Client: The target is MoaD, a molybdopterin synthase subunit from Methanothrix. Its site mixes exposed hydrophobic side chains, positively charged arginines and a glycine-rich tail. How does a minibinder cover the oily parts without stranding charges away from water?

The target sequence is: MRVVVRSFARFREVVGEEAAFDLPEGSTLADLLEEVASAHPGLERVLSELEGAGGIGVTVLLNRRGADPSDLRRTVLEEGDEVAILPPFSGG

The starting binder, 82 residues long, is: SEAILRALKRQVKRFFKKVAKRFGVSPDEAEAGQLFMENKARRMVERSSASLRTLRRRIRRTLIRVASKNFGIPKKELEKID

Backbone model:
């Protein structure tokens, strides 16, 4: 199954503006983020902040909808899904 | 309503295009802000039965606050964007 990851700001320099990933069927959003981090070691530091929930980290969108950090392991991906990795935004 | 959400997304897109042009925010960061605010607009529509007029006001206030906090632009300058 193929998914596309779009990255912005400083994540763009680490992951690239757009990258395709081939994953086993039934893979979750958490599985994808782990694969991205494995392919781009500099990203691991940033992604660990999602688990810490300190208000520092990244914003993840699945098909332009916000993904709750607590749902990453149970959010199953489908062929052609688009995942966006954004800098953390506040004030909203 | 899909029509309301479409109108709010247009408002968000227009705002960030103007922010990038007037204040030199990179196109990349402006697009990131646009995507963030489109998601917030979607949640507002899903969670409220408010009129388009009311939601446009709420979105404008939120746009100004988010751009000010994340791009460092004074709110007074952002209020000049329409």
């Amino acid at each position: 199954m193929r998914v596309v990851v779009r990255s912005f700001a400083r994540f763009r320099e680490v992951v690239g503006e757009e990258a395709a990933f081939d994953l086993p069927e039934g893979s979750t959003l958490a599985d994808l983020l782990e694969e991205v981090a494995s392919a781009h070691p500099g990203l691991e530091r940033v992604l660990s902040e999602l688990e810490g929930a300190g208000g520092i980290g990244v914003t993840v969108l699945l098909n332009r909808r916000g993904a709750d950090p607590s749902d990453l392991r149970r959010t199953v991906l489908e062929e052609g899904d688009e995942v966006a990795i954004l800098p953390p935004f506040s004030g909203g | 309503s899909e029509a309301i959400l479409r109108a709010l997304k247009r408002q968000v897109k227009r705002f960030f295009k103007k922010v990038a042009k007037r204040f030199g925010v990179s196109p990349d960061e402006a697009e990131a802000g646009q995507l963030f605010m489109e998601n917030k607009a979607r949640r507002m529509v899903e969670r409220s039965s408010a009129s388009l007029r009311t939601l446009r006001r709420r979105i404008r206030r939120t746009l100004i606050r988010v751009a000010s906090k994340n791009f460092g632009i004074p709110k007074k300058e952002l209020e000049k964007i329409d």

Consultant: We can compare each mutant with the template, meaning the best design so far. All the structures and effects here come from a structural model, so they are plausible predictions that no measurement has verified.

Client: What do the binder replacements Asp28 to Lys, Glu31 to Val, Asn39 to Glu and Arg42 to Asp do to affinity?

Consultant: They are predicted to reduce it. All lie in helix 2, but neither this mutant nor the starting design has a reliable placement on the target, so contacts cannot explain the difference. The starting design remains the template.

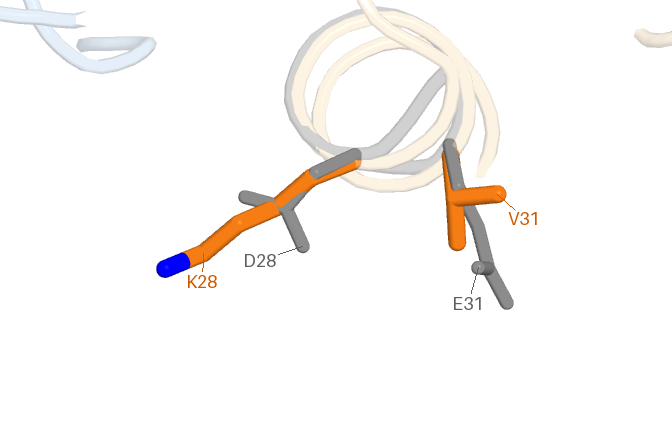
Asp28 to Lys and Glu31 to Val, with the old binder overlaid on the new pose, old side chains gray and new ones orange; target residues, blue in close-ups, are too distant to appear here. Here and below, any dashes link polar atoms that lie close in one sampled model; only those that persist from model to model count as bonds in the text.

Client: Do Phe16 to Met and Gly33 to Met weaken or strengthen binding?

Consultant: They strengthen predicted binding, and both enter the template. The binder now has a defined placement, with Met33 in helix 2 resting against target Phe89. Methionine offers a hydrophobic side chain and suits a helix better than glycine. Met16 in helix 1 has no lasting target contact but could help indirectly, so the credit belongs to the pair.

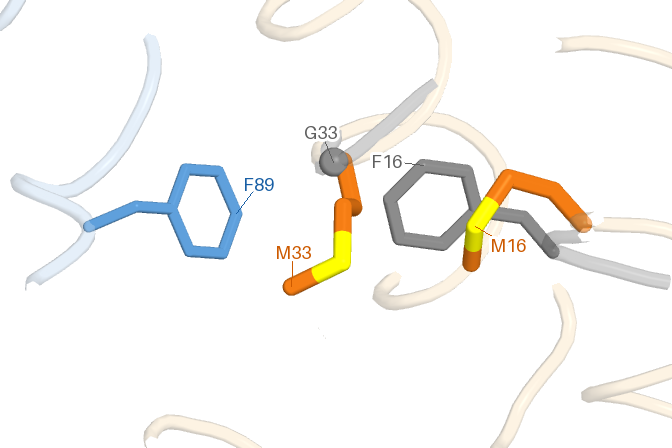
Gly33 to Met and Phe16 to Met, with target Phe89.

Client: Would Asp28 to Val with Leu35 to Lys hurt the binder's grip?

Consultant: Yes, the modelled grip is far weaker. In the template, Asp28 touches target Phe8, forms a salt bridge with target Arg12 and hydrogen-bonds to the backbone of target Ala9. Leu35 lies against the target's Phe8, Arg64 and Leu86. The mutant has no dependable placement, plausibly because valine cannot make those polar bonds and lysine brings positive charge to an oily patch beside an arginine.

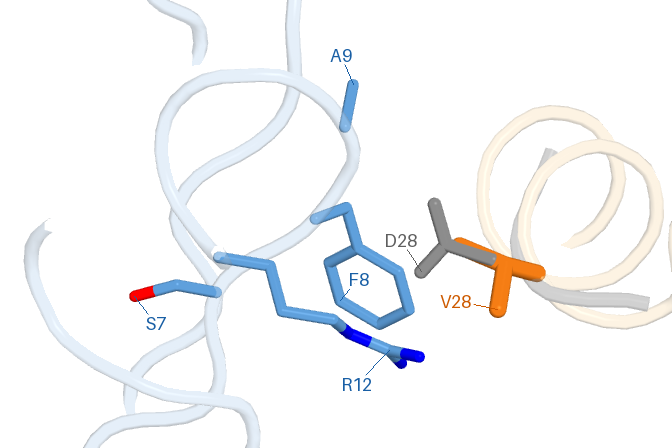
Asp28 to Val, overlaid on the template's pose, with target Ser7, Phe8, Ala9 and Arg12.

Client: Judge Met33 to Leu with Glu38 to Tyr: does binding drop?

Consultant: Yes, it is predicted to drop. Template Met33 meets target Phe89, and Glu38 forms a salt bridge with target Arg64. Leucine changes the hydrophobic shape, while tyrosine removes the negative charge. Either could matter, but the mutant's position is too uncertain to assign new contacts.

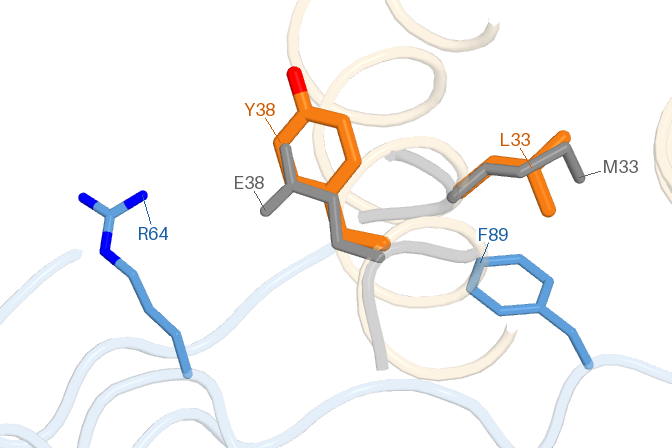
Met33 to Leu and Glu38 to Tyr, with target Arg64 and Phe89.

Client: Should the mutant with Pro74 to Ser and Lys75 to Glu bind worse than the template?

Consultant: No, it is expected to bind about the same. Position 74 is in a loop and 75 in helix 4, and neither keeps contact with the target before or after. Binder Lys69 loses its contact with target Ser90, at little apparent cost. The template stays unchanged.

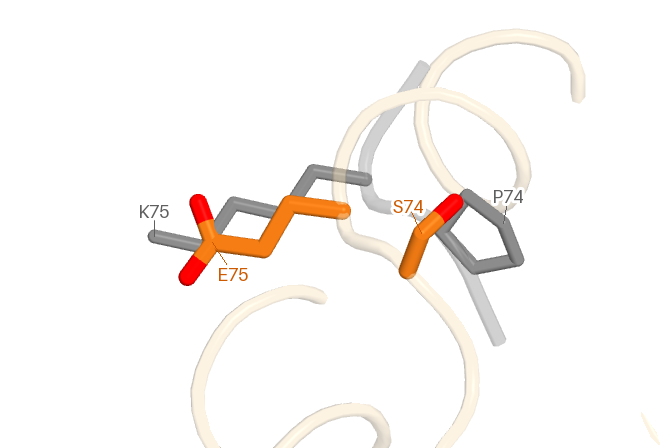
Pro74 to Ser and Lys75 to Glu, with no target residue near enough to show.

Client: What do Ala32 to Asp, Phe36 to Trp, Val66 to Thr and Asn70 to His do to binding?

Consultant: They weaken it in the model. Template Ala32 sits against target Phe8 and Phe89, and Phe36 against target Phe89 and Gly92. From helix 3, Val66 meets target Gly91, while Asn70 touches target Phe89 and hydrogen-bonds to the backbone of target Ser90. The mutant finds no clear docking position. Burying aspartate against aromatic rings is a likely cost, though any of the four replacements could contribute.

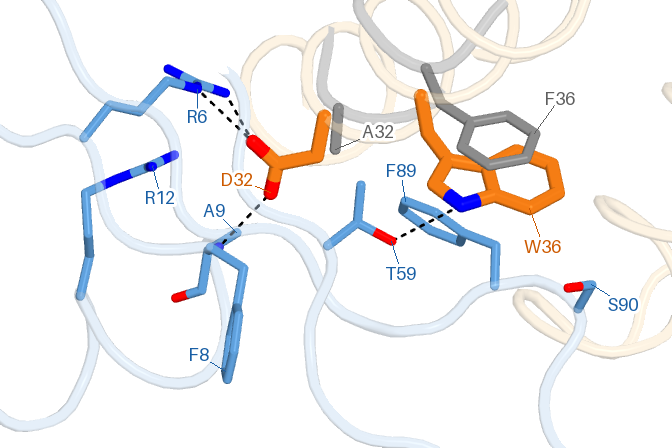
Ala32 to Asp and Phe36 to Trp, with target residues including Phe8, Phe89 and Ser90.

Client: How does affinity respond to Asp28 to Val, Glu38 to Trp, Arg42 to Glu and Lys69 to Thr?

Consultant: Predicted affinity falls. The binder gives up the acids that pair with target Arg12 and Arg64, as well as the lysine touching target Ser90, and its placement becomes uncertain. Binder Arg42 lies against the similarly charged target Arg65, so glutamate there might ease repulsion, but any such benefit fails to rescue this combination.

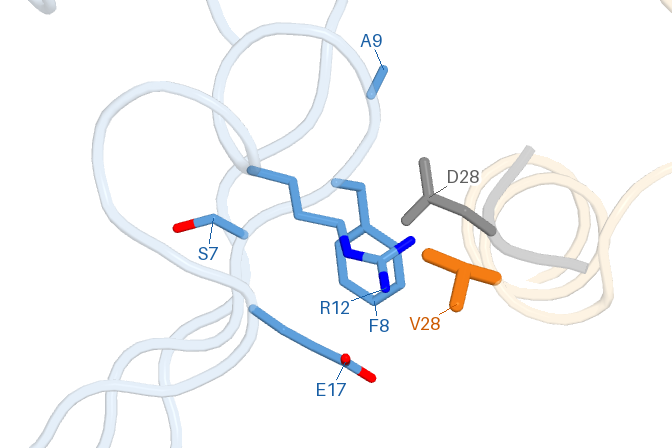
Asp28 to Val, with target Ser7, Phe8, Ala9, Arg12 and Glu17.

Client: Is binding weaker or stronger with Asp28 to Glu, Leu35 to Val, Glu38 to Arg and Lys40 to Glu?

Consultant: Weaker, by prediction. Glu28 keeps the charge that pairs with target Arg12 but lengthens its reach, and Val35 shortens the side chain covering target Phe8 and Leu86. Arg38 would face target Arg64 with a like charge, while Glu40 replaces a lysine that hydrogen-bonds to the backbone of target Gly92. With no trustworthy arrangement for the mutant, these remain possible causes.

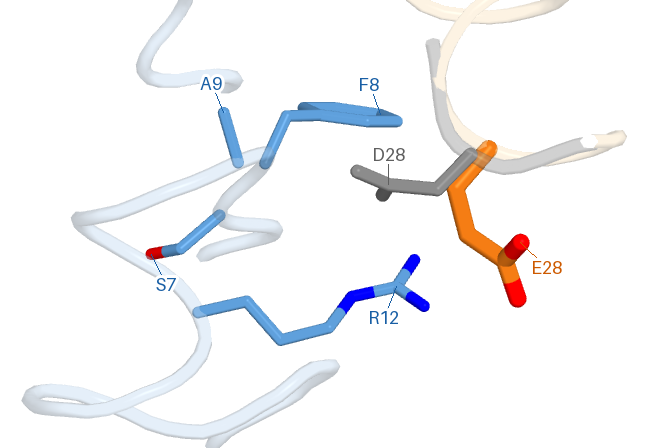
Asp28 to Glu, overlaid on the template's pose, with target Ser7, Phe8, Ala9 and Arg12.

Client: Would Asn39 to Asp with Lys40 to Gln loosen the grip?

Consultant: No, the predicted grip improves greatly, and both replacements join the template. Asp39 in helix 2 keeps asparagine's hydrogen bond to the backbone of target Gly66, but lies against target Arg65 instead of target Leu61. A negative charge probably suits that arginine-rich loop, although no salt bridge appears there. Gln40 gives up lysine's contacts with target Gly92, so those seem dispensable in this combination.

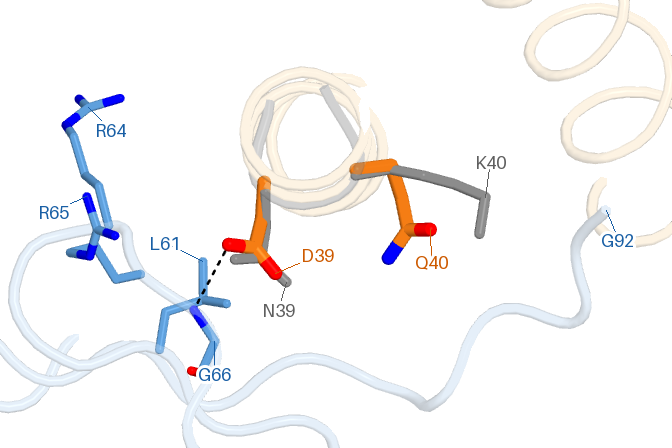
Asn39 to Asp and Lys40 to Gln, with target Leu61, Arg64, Arg65, Gly66 and Gly92.

Client: Take Glu29 to Val, Glu31 to Gln, Leu35 to Phe and Val66 to Leu: does binding drop?

Consultant: Yes, computed binding drops sharply. Gln31 still touches target Phe8 but lacks glutamate's salt bridge to target Arg6. Phe35 also stays on target Phe8, while exchanging target Leu86 for target Arg64. Position 29 remains peripheral, and Leu66 meets target Gly91 as valine does, so the lost charge pair and shifted packing are the likelier causes.

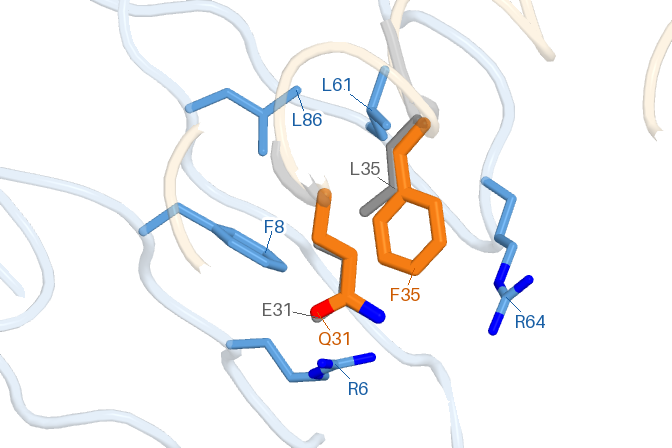
Leu35 to Phe and Glu31 to Gln, with target Arg6, Phe8, Leu61, Arg64 and Leu86.

Client: Should Asp28 to Tyr with Glu31 to Asn bind worse than the template?

Consultant: Yes, it is expected to bind far worse. Tyr28 spreads over the target's Ser7, Phe8, Arg12 and Glu17, hydrogen-bonding to the target backbone at Ser7 instead of Ala9. Asn31 only grazes target Arg6 and Phe8. The salt bridges to target Arg12 and Arg6 are gone, and broader packing apparently cannot make up for them.

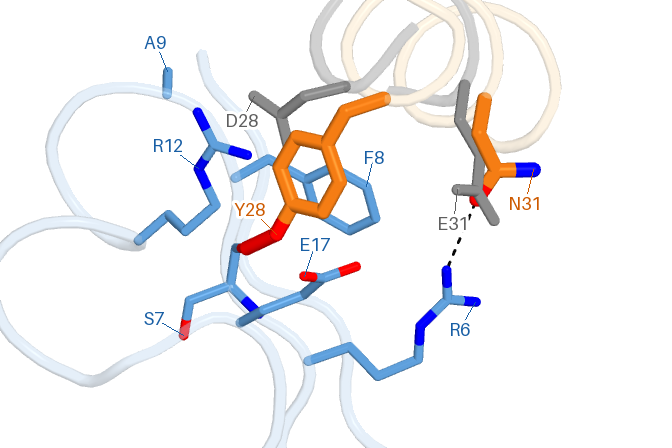
Asp28 to Tyr and Glu31 to Asn, with target residues including Arg6, Ser7, Phe8 and Arg12.

Client: What happens to binding with Ala7 to Pro, Lys21 to Arg, Glu29 to Leu and Thr62 to Ser?

Consultant: It strengthens in the model, and all four carry into the template. Glu29 in helix 2 only brushes target Phe89, whereas Leu29 also brushes target Ala9 and Pro87, a nonpolar edge that may suit it. Positions 7 and 21 in helix 1 have no steady target partner either way, and Ser62 in helix 3 loses a faint contact with target Gly92. These small differences do not clearly explain the gain.

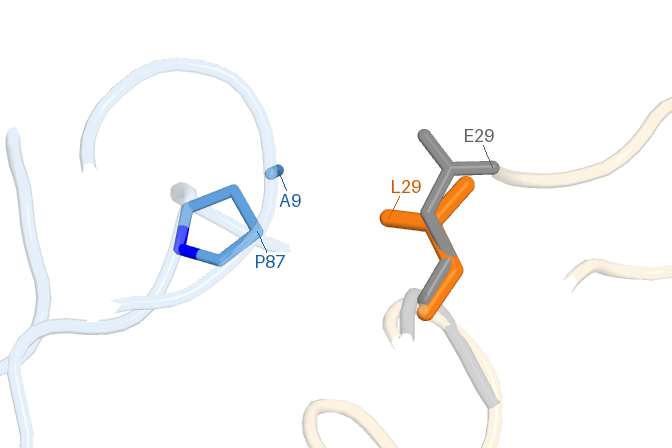
Glu29 to Leu, with target Ala9 and Pro87.

Client: What do Ala32 to Asn and Arg42 to Gln do to affinity?

Consultant: They greatly reduce predicted affinity, and the binder no longer settles in a clear position. Ala32 fits against target Phe8 and Phe89, where asparagine, like aspartate earlier, may be too large and polar. Gln42 removes a like charge near target Arg65 but may also sacrifice packing there, so the blame cannot go to position 32 alone.

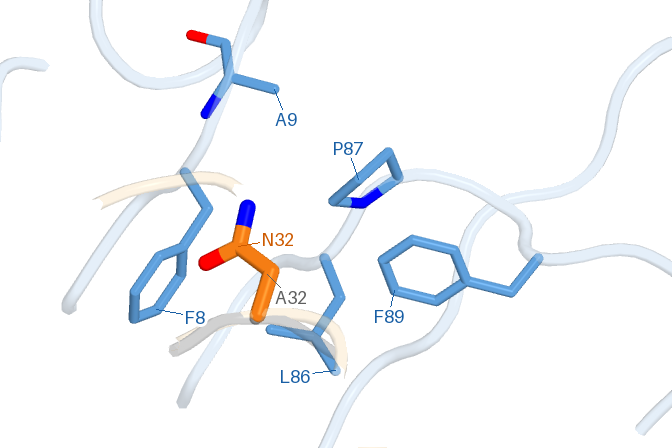
Ala32 to Asn, overlaid on the template's pose, with target Phe8, Ala9, Leu86, Pro87 and Phe89.

Client: Do Leu29 to Asn and Asp39 to Asn strengthen or weaken binding?

Consultant: They are predicted to weaken it greatly. Asn29 retains only a glancing contact with target Phe89. Asn39 keeps the backbone hydrogen bond to target Gly66 but leaves target Arg65, while binder Leu35 gains contact with target Arg64. This supports a role for negative charge at 39, though again that position does not change alone.

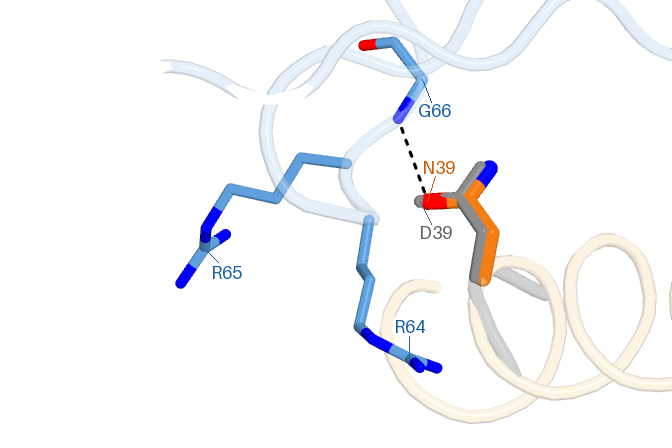
Asp39 to Asn, with target Arg64, Arg65 and Gly66.

Client: Would Asp39 to Glu, together with the binder's own Arg65 to Glu, hurt its grip?

Consultant: Yes, the modelled grip suffers badly. Glu39 keeps the charge and the contacts with target Arg65 and Gly66, and adds target Leu61. In helix 3, binder Arg65 hydrogen-bonds to the backbone of target Gly91, whereas Glu65 merely skims target Gly91 and Gly92. That lost bond, repulsion from the target's terminal carboxylate or a poorer fit of the longer acid at 39 could be responsible.

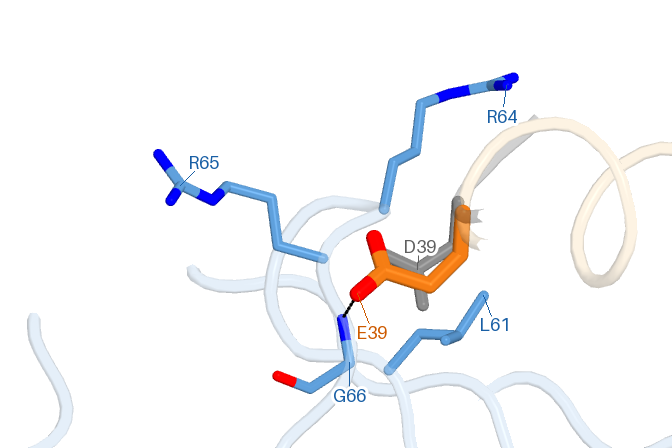
Asp39 to Glu, with target Leu61, Arg64, Arg65 and Gly66.

Client: Judge Asp28 to Met with Leu35 to Met: does binding fall?

Consultant: Yes, predicted binding falls steeply. Met28 lies against the target's Phe8, Arg12 and Glu17 but loses aspartate's salt bridge and backbone hydrogen bond. Met35 keeps target Phe8 and trades target Leu86 for target Leu61 and Arg64. Touching more residues seems a poor substitute for matching their chemistry and shape.

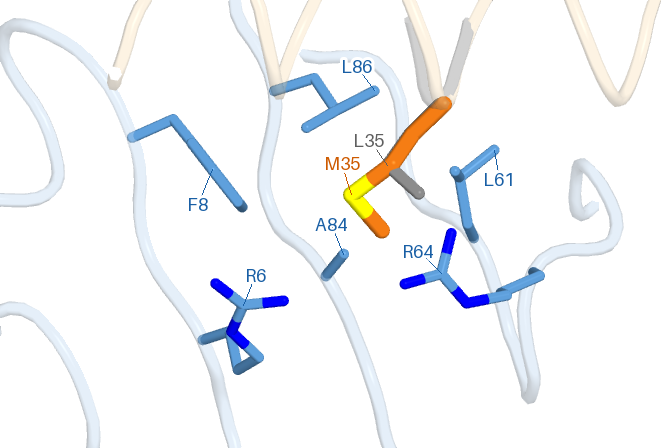
Leu35 to Met, with target residues including Phe8, Leu61, Arg64 and Leu86.

Client: Should we expect Leu35 to Ile with Phe36 to Leu to bind worse than the template?

Consultant: Yes, far worse in the prediction. Ile35 keeps target Phe8 but loses target Leu86, and Leu36 keeps target Phe89 but loses target Gly92. Elsewhere, binder Asp28 and Val66 lose packing against target Arg12 and Gly91, respectively, while binder Asn70 and Phe71 gain it against target Ser90 and Phe89. Both replacements are hydrophobic, which suggests that shape matters here too.

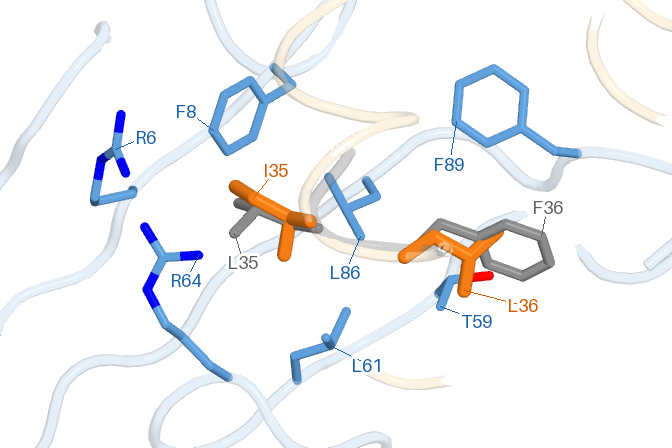
Leu35 to Ile and Phe36 to Leu, with target residues including Phe8, Leu86 and Phe89.

Client: What do Met16 to Phe and Leu29 to Tyr do to binding?

Consultant: They weaken computed binding, so the template stands. Tyr29 presses against target Ala9 but gives up leucine's light contacts with target Pro87 and Phe89. Position 16 has no persistent target contact with either side chain. The ring at 29 may fit that edge less well, or Phe16 may affect the binder's own packing.

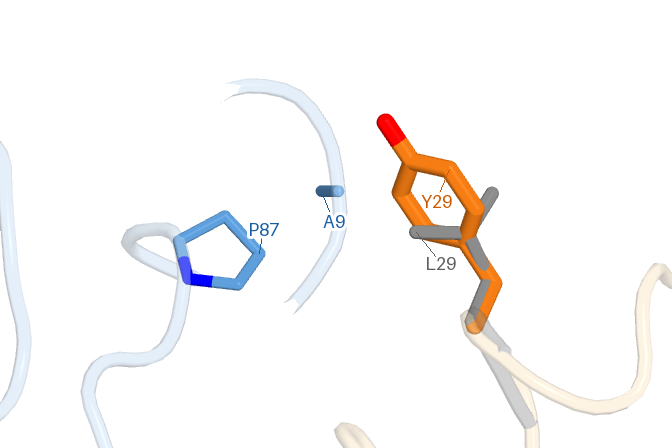
Leu29 to Tyr, with target Ala9 and Pro87.

Client: Which design comes out best overall?

Consultant: The current template, which has a confidently modelled interface and is predicted to bind far better than the start. It carries Ala7 to Pro, Phe16 to Met, Lys21 to Arg, Glu29 to Leu, Gly33 to Met, Asn39 to Asp, Lys40 to Gln and Thr62 to Ser.

Its sequence is: SEAILRPLKRQVKRFMKKVARRFGVSPDLAEAMQLFMEDQARRMVERSSASLRTLRRRIRRSLIRVASKNFGIPKKELEKID

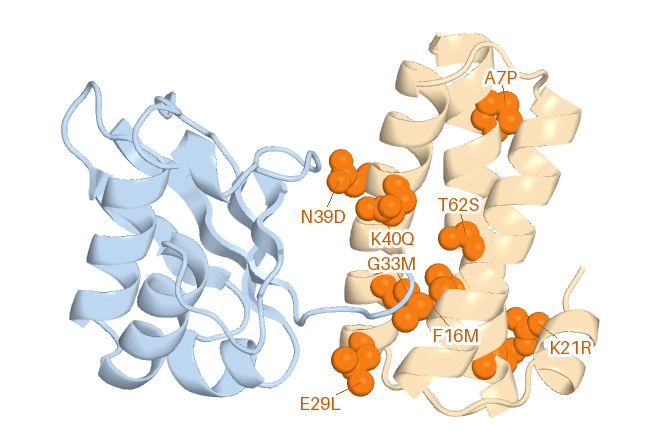
The whole final complex, with the target pale blue, the binder pale orange and side chains that differ from the start as orange spheres.

Client: So what does this target want from a binder?

Consultant: The predictions favor a helix 2 with a hydrophobic center flanked by acids. In the center, small Ala32 fits against target Phe8 and Phe89, Met33 and aromatic Phe36 cover target Phe89, and Leu35 spans target Phe8 and Leu86. Around them, Asp28, Glu31 and Glu38 pair with the target's Arg12, Arg6 and Arg64, respectively, and Asp39 lies beside target Arg65. The short acids at 28 and 39 also hydrogen-bond to the target backbone. From helix 3, binder Arg65 and Asn70 supply hydrogen bonds to the backbone of the target's tail, with Val66 and Lys69 packed alongside.

Because the replacements come in groups, individual preferences are inferences. Still, the predictions argue against removing those acids, putting larger polar residues at 32, reshaping Leu35 or Phe36, or reversing the charge of binder Arg65. They favor closely fitted nonpolar side chains on the target's phenylalanines, with negative charges placed to meet the surrounding arginines.